User: The target is an acyl dehydratase from Halomonas.

Target sequence: MSTPHREDRLSDLGPTWLREMQREVLHAYAELSGDHNPIHLDREAAVQAGHPDLICHGMLAMTDIGGWLTRAMAGWQLEMFSCRFVAPMGVGTRLKVVGYRGAPHQAESVVRVGVDIVARDAEGVVRVTGRADFHRPNPVHPVRGARDYHTAGKE

Starting binder sequence: MSNYDLKFSFSFTALIDVEIEVKEGVFFLEPGDEVEVHVYFEKDSDMVELIIIYTESDSDSDDPADKKKVELKLTVSKEELFQYIKVI

Here is the predicted structure of the unmutated complex.
């Protein structure tokens, strides 16, 4: 008989620093994604919009967080990944990410776990929050041997 | 019918005036508009389901409380996906 822990949450993921989103990264992402919105690539356009410099693509940050998350959750299958872009990220932003994992939930064929995600810049400002849900197959359990009443053997 | 292997979603407050062109028309975001984007993938399909939800201003009213939420559902190719979500 196992004694359950007071709270069976899995340990936190991170903190981990992601890459710096420098101008060269923004241009490479624009080429990869096709998102050439001038606010990400043209300093004058960003200034016109009220920002001191270029603004990072939200999807670039989501992609980088997602890559980190799936590596940290090796052996689990991603079912859902959701982000809120809380505040704009200026060019050169570097995010520090933490994942807070909940207690695994067993269902008939799968085990599920959720992860709450917070990404902060170098000044501690929250730039992205998120949630991801993962699953994996439930371990095979031994078949509980029912005591078979065998009537007189035949065969 | 929900037949998806994977869901992505993201939300943001619009930073600038943005025109988003889709096959069914054009919709506009203004700074301060709240936007949610939901993308549903199926493993064996080149197509994704895209749902965009945003607050739309009533063009005949000066009252911000008259804003309505709009839901736009699309089926797009994976190649077309970024053409529809070039916001922020």
């Amino acid at each position: 008989m196992s004694t359950p822990h007071r709270e069976d949450r899995l340990s936190d993921l991170g903190p981990t620093w992601l890459r710096e989103m420098q101008r060269e990264v923004l241009h490479a992402y624009a080429e990869l994604s096709g998102d050439h919105n001038p606010i990400h690539l043209d300093r004058e356009a960003a200034v016109q919009a009220g920002h001191p410099d270029l603004i990072c693509h939200g999807m670039l940050a989501m992609t980088d967080i997602g890559g980190w998350l799936t590596r940290a959750m090796a052996g689990w299958q991603l079912e859902m990944f959701s982000c809120r872009f809380v505040a704009p990220m200026g060019v050169g932003t570097r995010l520090k990410v933490v994942g807070y994992r909940g207690a695994p939930h067993q269902a008939e064929s799968v085990v599920r776990v959720g992860v709450d995600i917070v990404a902060r810049d170098a000044e501690g400002v929250v730039r992205v929050t998120g949630r991801a849900d993962f699953h994996r197959p439930n371990p095979v359990h031994p078949v509980r041997g029912a005591r078979d009443y065998h009537t007189a053997g035949k065969e | 019918m929900s037949n998806y292997d994977l869901k992505f979603s993201f939300s943001f407050t619009a930073l600038i005036d943005v025109e988003i062109e889709v096959k069914e028309g054009v919709f506009f975001l203004e700074p301060g508009d709240e936007v949610e984007v939901h993308v549903y993938f199926e493993k064996d399909s080149d197509m994704v389901e895209l749902i965009i939800i945003y607050t739309e201003s009533d063009s005949d009213s000066d009252d911000p409380a008259d804003k309505k939420k709009v839901e736009l559902k699309l089926t797009v190719s994976k190649e077309e996906l970024f053409q529809y979500i070039k916001v922020i």

Reply: All structures and outcomes here are computed by a structure prediction model, and none is measured experimentally.

User: The first trial is F82I, in the binder's helix. What happens?

Reply: It is predicted to be harmless. Phe82 rests against the target's Ser33, which isoleucine only grazes, and the binder's Phe10 loses contact with target Cys83. Neither contact appears decisive here. The starting design remains the current lead.

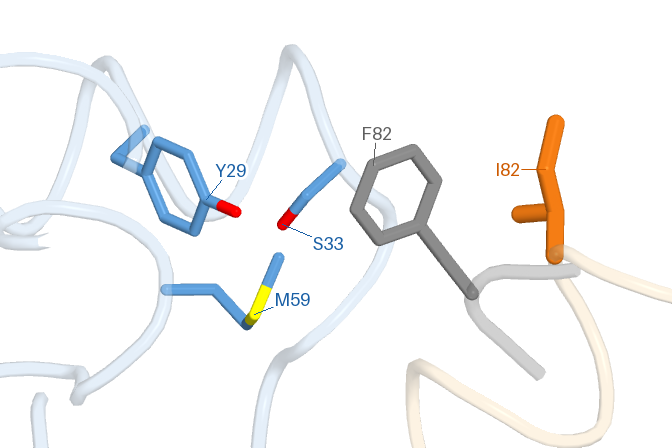
F82I near target Tyr29, Ser33 and Met59, with the old side chain gray, the new one orange and target residues blue. Dashes in these pictures mark polar contacts in a single prediction; the text goes by what most predictions agree on, which may be fewer bonds.

User: What about I85A, in the same helix?

Reply: The calculation strongly disfavors it. Ile85 only brushes the target's Met59, yet with alanine the binder cannot be placed reliably. So light a contact hardly explains this; the larger hydrophobic side chain may help hold the helix against the rest of the binder.

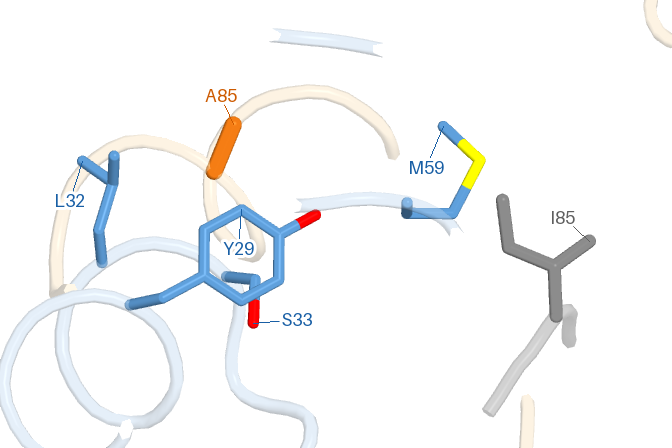
I85A laid onto the earlier pose, near target Tyr29, Leu32, Ser33 and Met59.

User: How does L15K, in a binder loop, fare?

Reply: It is predicted to be very harmful. Leu15 lies against the target's Pro88, while the lysine variant has no dependable binding arrangement. A charged side chain is probably a poor partner for proline's nonpolar ring.

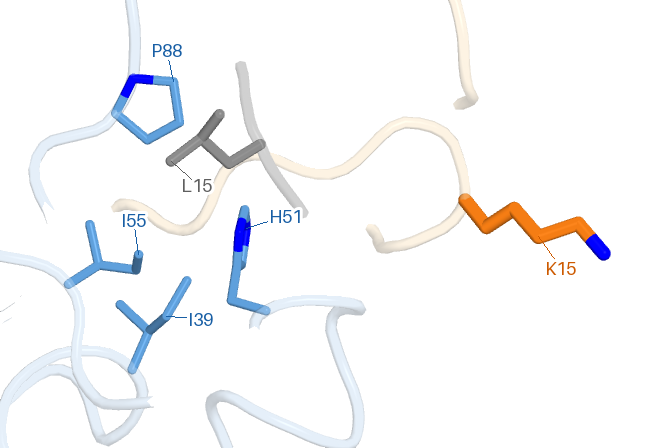
L15K laid onto the earlier pose, near target Ile39, His51, Ile55 and Pro88.

User: And L6R, in the binder's first strand?

Reply: The modelled interface deteriorates sharply. Leu6 nestles against target Leu78 and Glu79, but arginine scarcely reaches either and forms no salt bridge with the glutamate. The binder shifts, bringing its Phe8 against target Leu78. The site seems to prefer compact nonpolar packing.

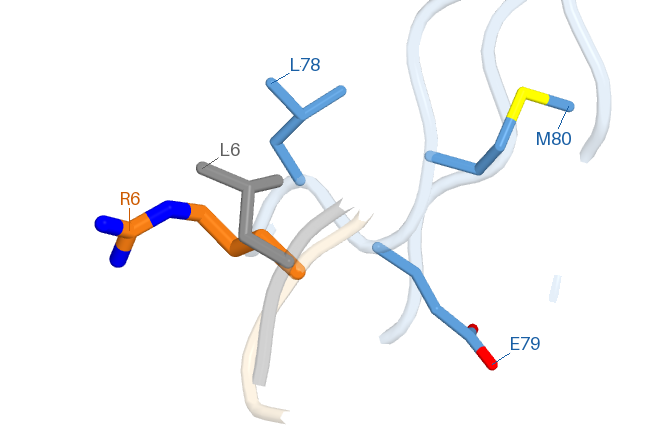
L6R beside target Leu78, Glu79 and Met80.

User: Further along that strand, what does F12L do?

Reply: It is predicted to destabilize the complex. Both Phe12 and its leucine replacement touch the target's Phe85, so the partner is unchanged. A broad aromatic ring may simply fit against another ring better than leucine does.

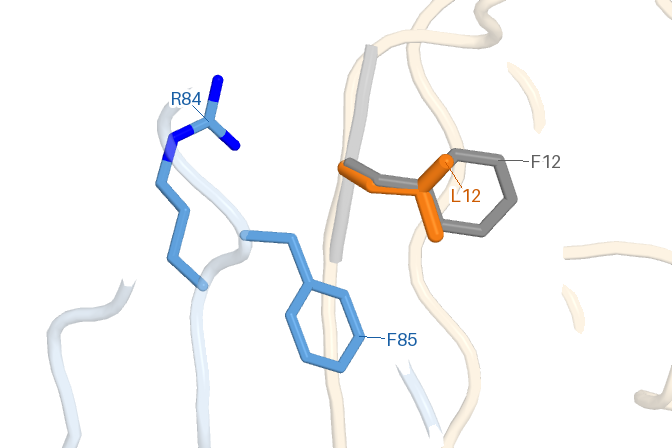
F12L beside target Arg84 and Phe85.

User: What comes of F8I, on the same strand?

Reply: The calculation favors it, and this variant becomes the current lead. Phe8 contacts target Met62 and Phe81, whereas isoleucine keeps only Phe81. Losing a contact does not explain a gain, but side chains that branch close to the backbone suit strands, so isoleucine may steady this one.

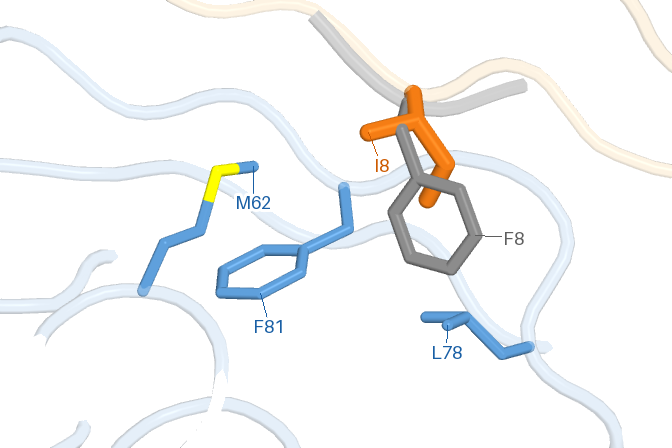
F8I near target Met62, Leu78 and Phe81.

User: With Ile8 in place, what about S9I next door?

Reply: It is predicted to destabilize the complex greatly. Ser9 makes backbone hydrogen bonds with target Phe81 and Cys83, plus a hydrogen bond to Ser82. Isoleucine keeps the backbone pairing but merely leans on Ser82, and the binder shifts. A small hydroxyl-bearing residue likely suits this polar neighbor better.

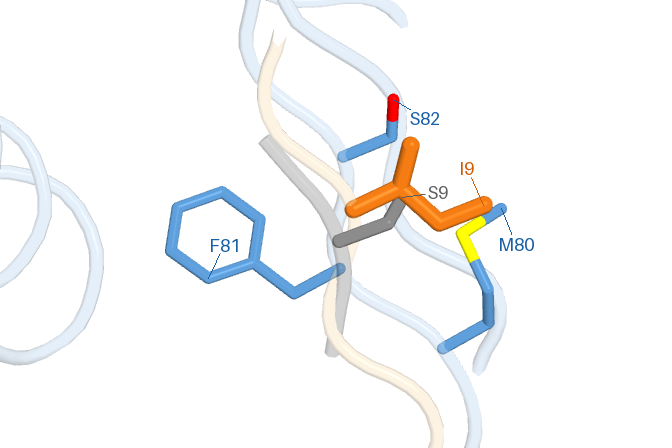
S9I beside target Met80, Phe81 and Ser82.

User: How does S11L compare with the current lead?

Reply: It is heavily disfavored by the calculation. The backbone of Ser11 hydrogen-bonds with target Cys83 and Phe85, and with leucine the binder's position becomes uncertain. Leucine has the same backbone groups, so its bulk may be what keeps the strands from pairing.

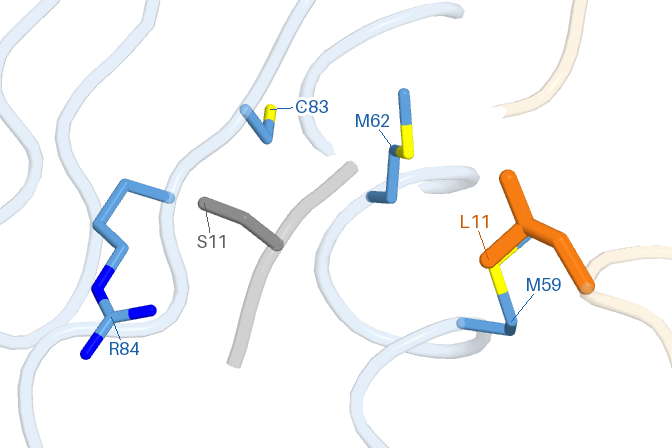
S11L laid onto the earlier pose, near target Met59, Met62, Cys83 and Arg84.

User: Back in the binder's helix, what is the effect of K86N?

Reply: The mutation is predicted to be highly harmful. Lys86 lies along target Gly34 and Asp35, while the asparagine variant yields no trustworthy complex. Lysine's reach and positive charge may both suit this acidic loop, although no salt bridge is modelled.

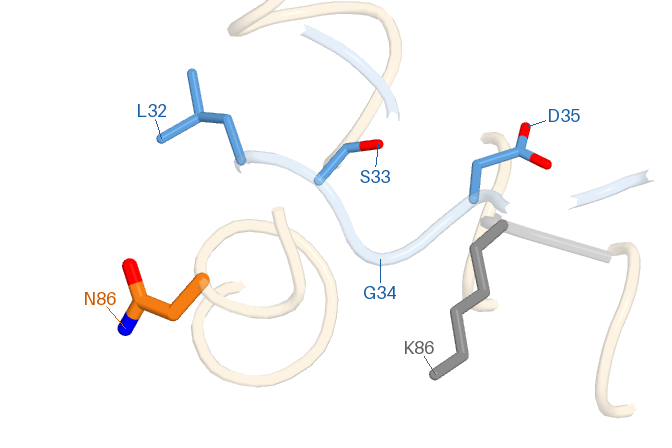
K86N laid onto the earlier pose, near target Leu32, Ser33, Gly34 and Asp35.

User: What if the binder's Leu6 becomes asparagine, L6N?

Reply: The calculation strongly disfavors that too. Leucine's contacts with target Leu78 and Glu79 give way to a complex that cannot be modelled with confidence. With both a long charged residue and a short polar one faring badly, hydrophobic character seems to matter here.

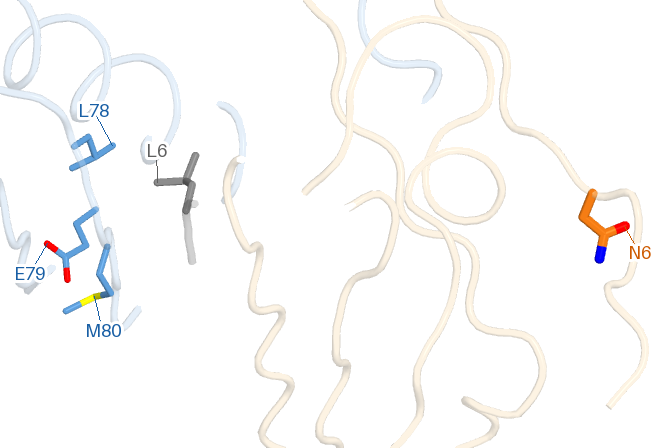
L6N laid onto the earlier pose, near target Leu78, Glu79 and Met80.

User: What does K67R do, in a binder loop?

Reply: It is predicted to be helpful, so the current lead now carries both F8I and K67R. Neither lysine nor arginine makes a lasting contact with the target, and both are positively charged. The contacts leave the gain unexplained, though an effect within the binder is possible.

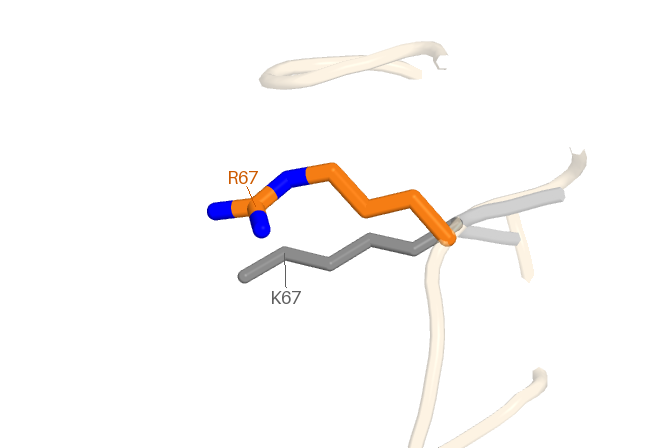
K67R, with no target residue close enough to be drawn.

User: And Y4H, in the loop before the binder's first strand?

Reply: The modelled interface deteriorates greatly. Neither tyrosine nor histidine touches the target consistently, so no lost contact accounts for it. Tyr4 might help support the start of the binding strand.

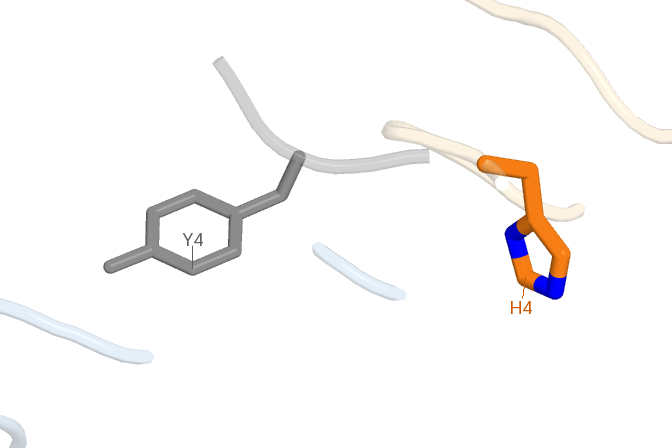
Y4H with the old binder laid onto the new pose and no target residue close enough to be drawn.

User: How does I16T turn out, in the loop after that strand?

Reply: It is predicted to be harmful. Ile16 sits against the target's Ile39; threonine keeps that contact and adds a hydrogen bond to target Asn37. The new bond apparently does not make up for the smaller nonpolar surface.

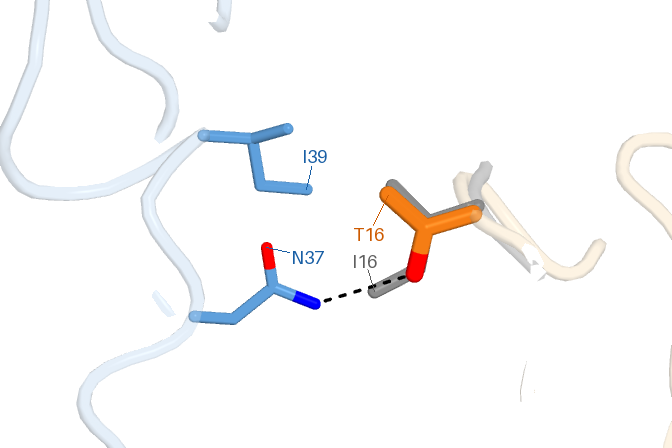
I16T beside target Asn37 and Ile39.

User: What about methionine at binder position 86, K86M?

Reply: It is predicted to destabilize the complex severely. Methionine retains lysine's contact with target Asp35 but loses Gly34. It is long, asparagine is polar, and neither can stand in for lysine, which suggests that the positive charge they both lack matters.

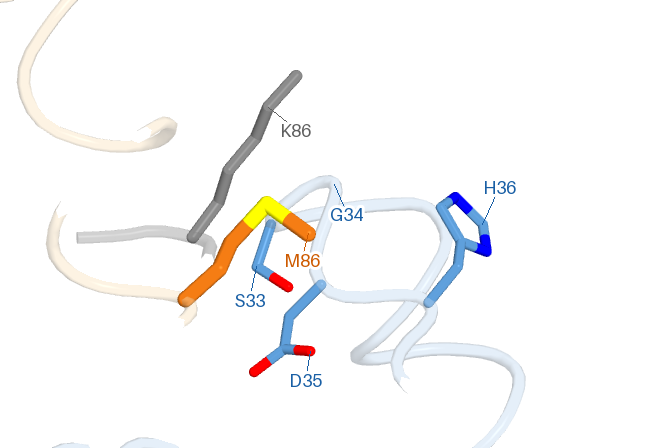
K86M near target Ser33, Gly34, Asp35 and His36.

User: And F82V, in the same helix?

Reply: The calculation disfavors it. Valine touches the target's Ser33 just as phenylalanine does, so the contacts offer no explanation. Since isoleucine is tolerated in the starting design, a ring seems unnecessary, but valine may be too small to fill the space.

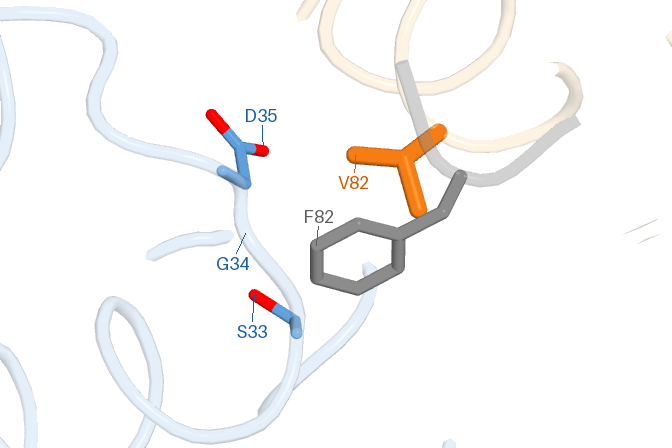
F82V with the old binder laid onto the new pose, near target Ser33, Gly34 and Asp35.

User: What happens with M47E, in the binder's fifth strand?

Reply: The modelled interface suffers badly. Neither methionine nor glutamate has a stable target contact, but the binder's Leu15 loses touch with target Ile39. The new negative charge may act indirectly, unsettling the loop that carries Leu15.

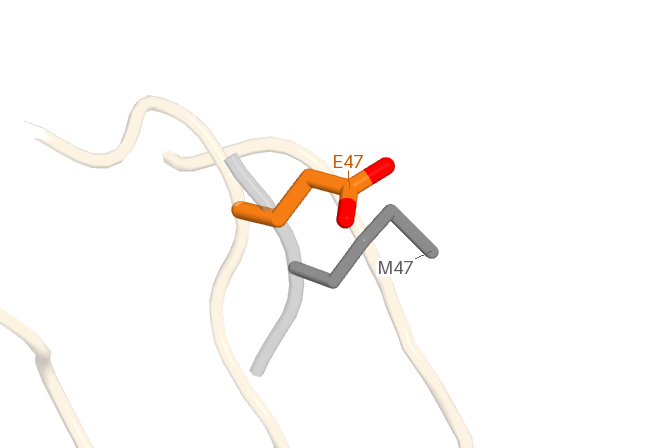
M47E, with no target residue close enough to be drawn.

User: What about D5G, just before the binder's first strand?

Reply: It is predicted to be very harmful. Aspartate and glycine both just skim the target's Glu79, so the contacts do not show why. Glycine's flexibility could loosen the entry into the strand.

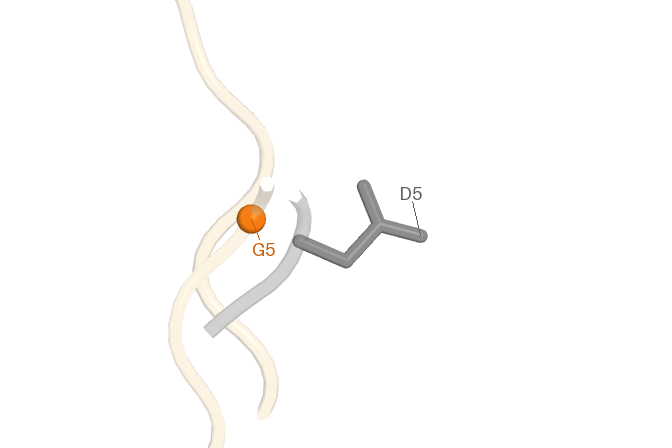
D5G, with no target residue close enough to be drawn.

User: Which design is best overall?

Reply: The one carrying F8I and K67R, which the calculation strongly favors over the start and models with a confident interface.

Final binder sequence: MSNYDLKISFSFTALIDVEIEVKEGVFFLEPGDEVEVHVYFEKDSDMVELIIIYTESDSDSDDPADRKKVELKLTVSKEELFQYIKVI

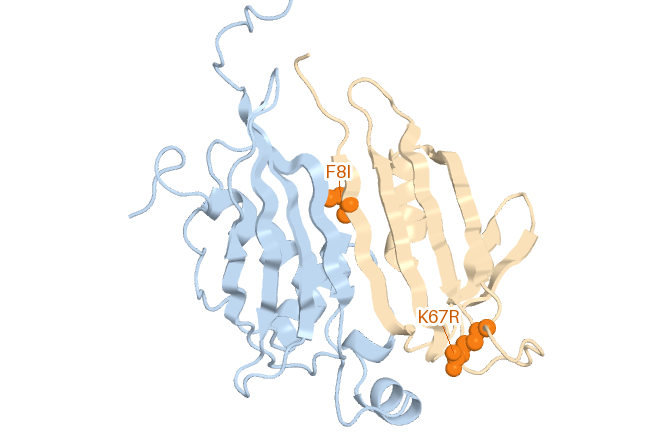
The whole final complex, with the target pale blue, the binder pale orange and the side chains that differ from the start as orange spheres.

User: What does this target want from a binder?

Reply: The predictions favor a strand that pairs with the target's own, with binder Lys7, Ser9 and Ser11 making backbone hydrogen bonds along target Glu79, Phe81, Cys83 and Phe85. Small serines are preferred at positions 9 and 11 over the bulky hydrophobic replacements tried.

Between and around them, nonpolar side chains are favored: Leu6 against target Leu78, an aromatic Phe12 against Phe85, and Leu15 and Ile16, which both meet Ile39 in the final design. Isoleucine is preferred to phenylalanine at binder position 8, though it keeps no steady target contact in that model. Binder Phe10 covers target Met59, Met62 and Phe85, while binder Thr13 and Glu34 engage target Arg84 through a hydrogen bond and a salt bridge; these three are untested by mutation.

In the binder's helix, the predictions favor sizable hydrophobic residues at 82 and 85, and lysine at 86 beside target Gly34 and Asp35. They argue against polar or charged replacements at 6, 15 and 16. Binder residues with little or no target contact also count: the calculation prefers Arg67 and favors leaving Tyr4, Asp5 and Met47 as they are.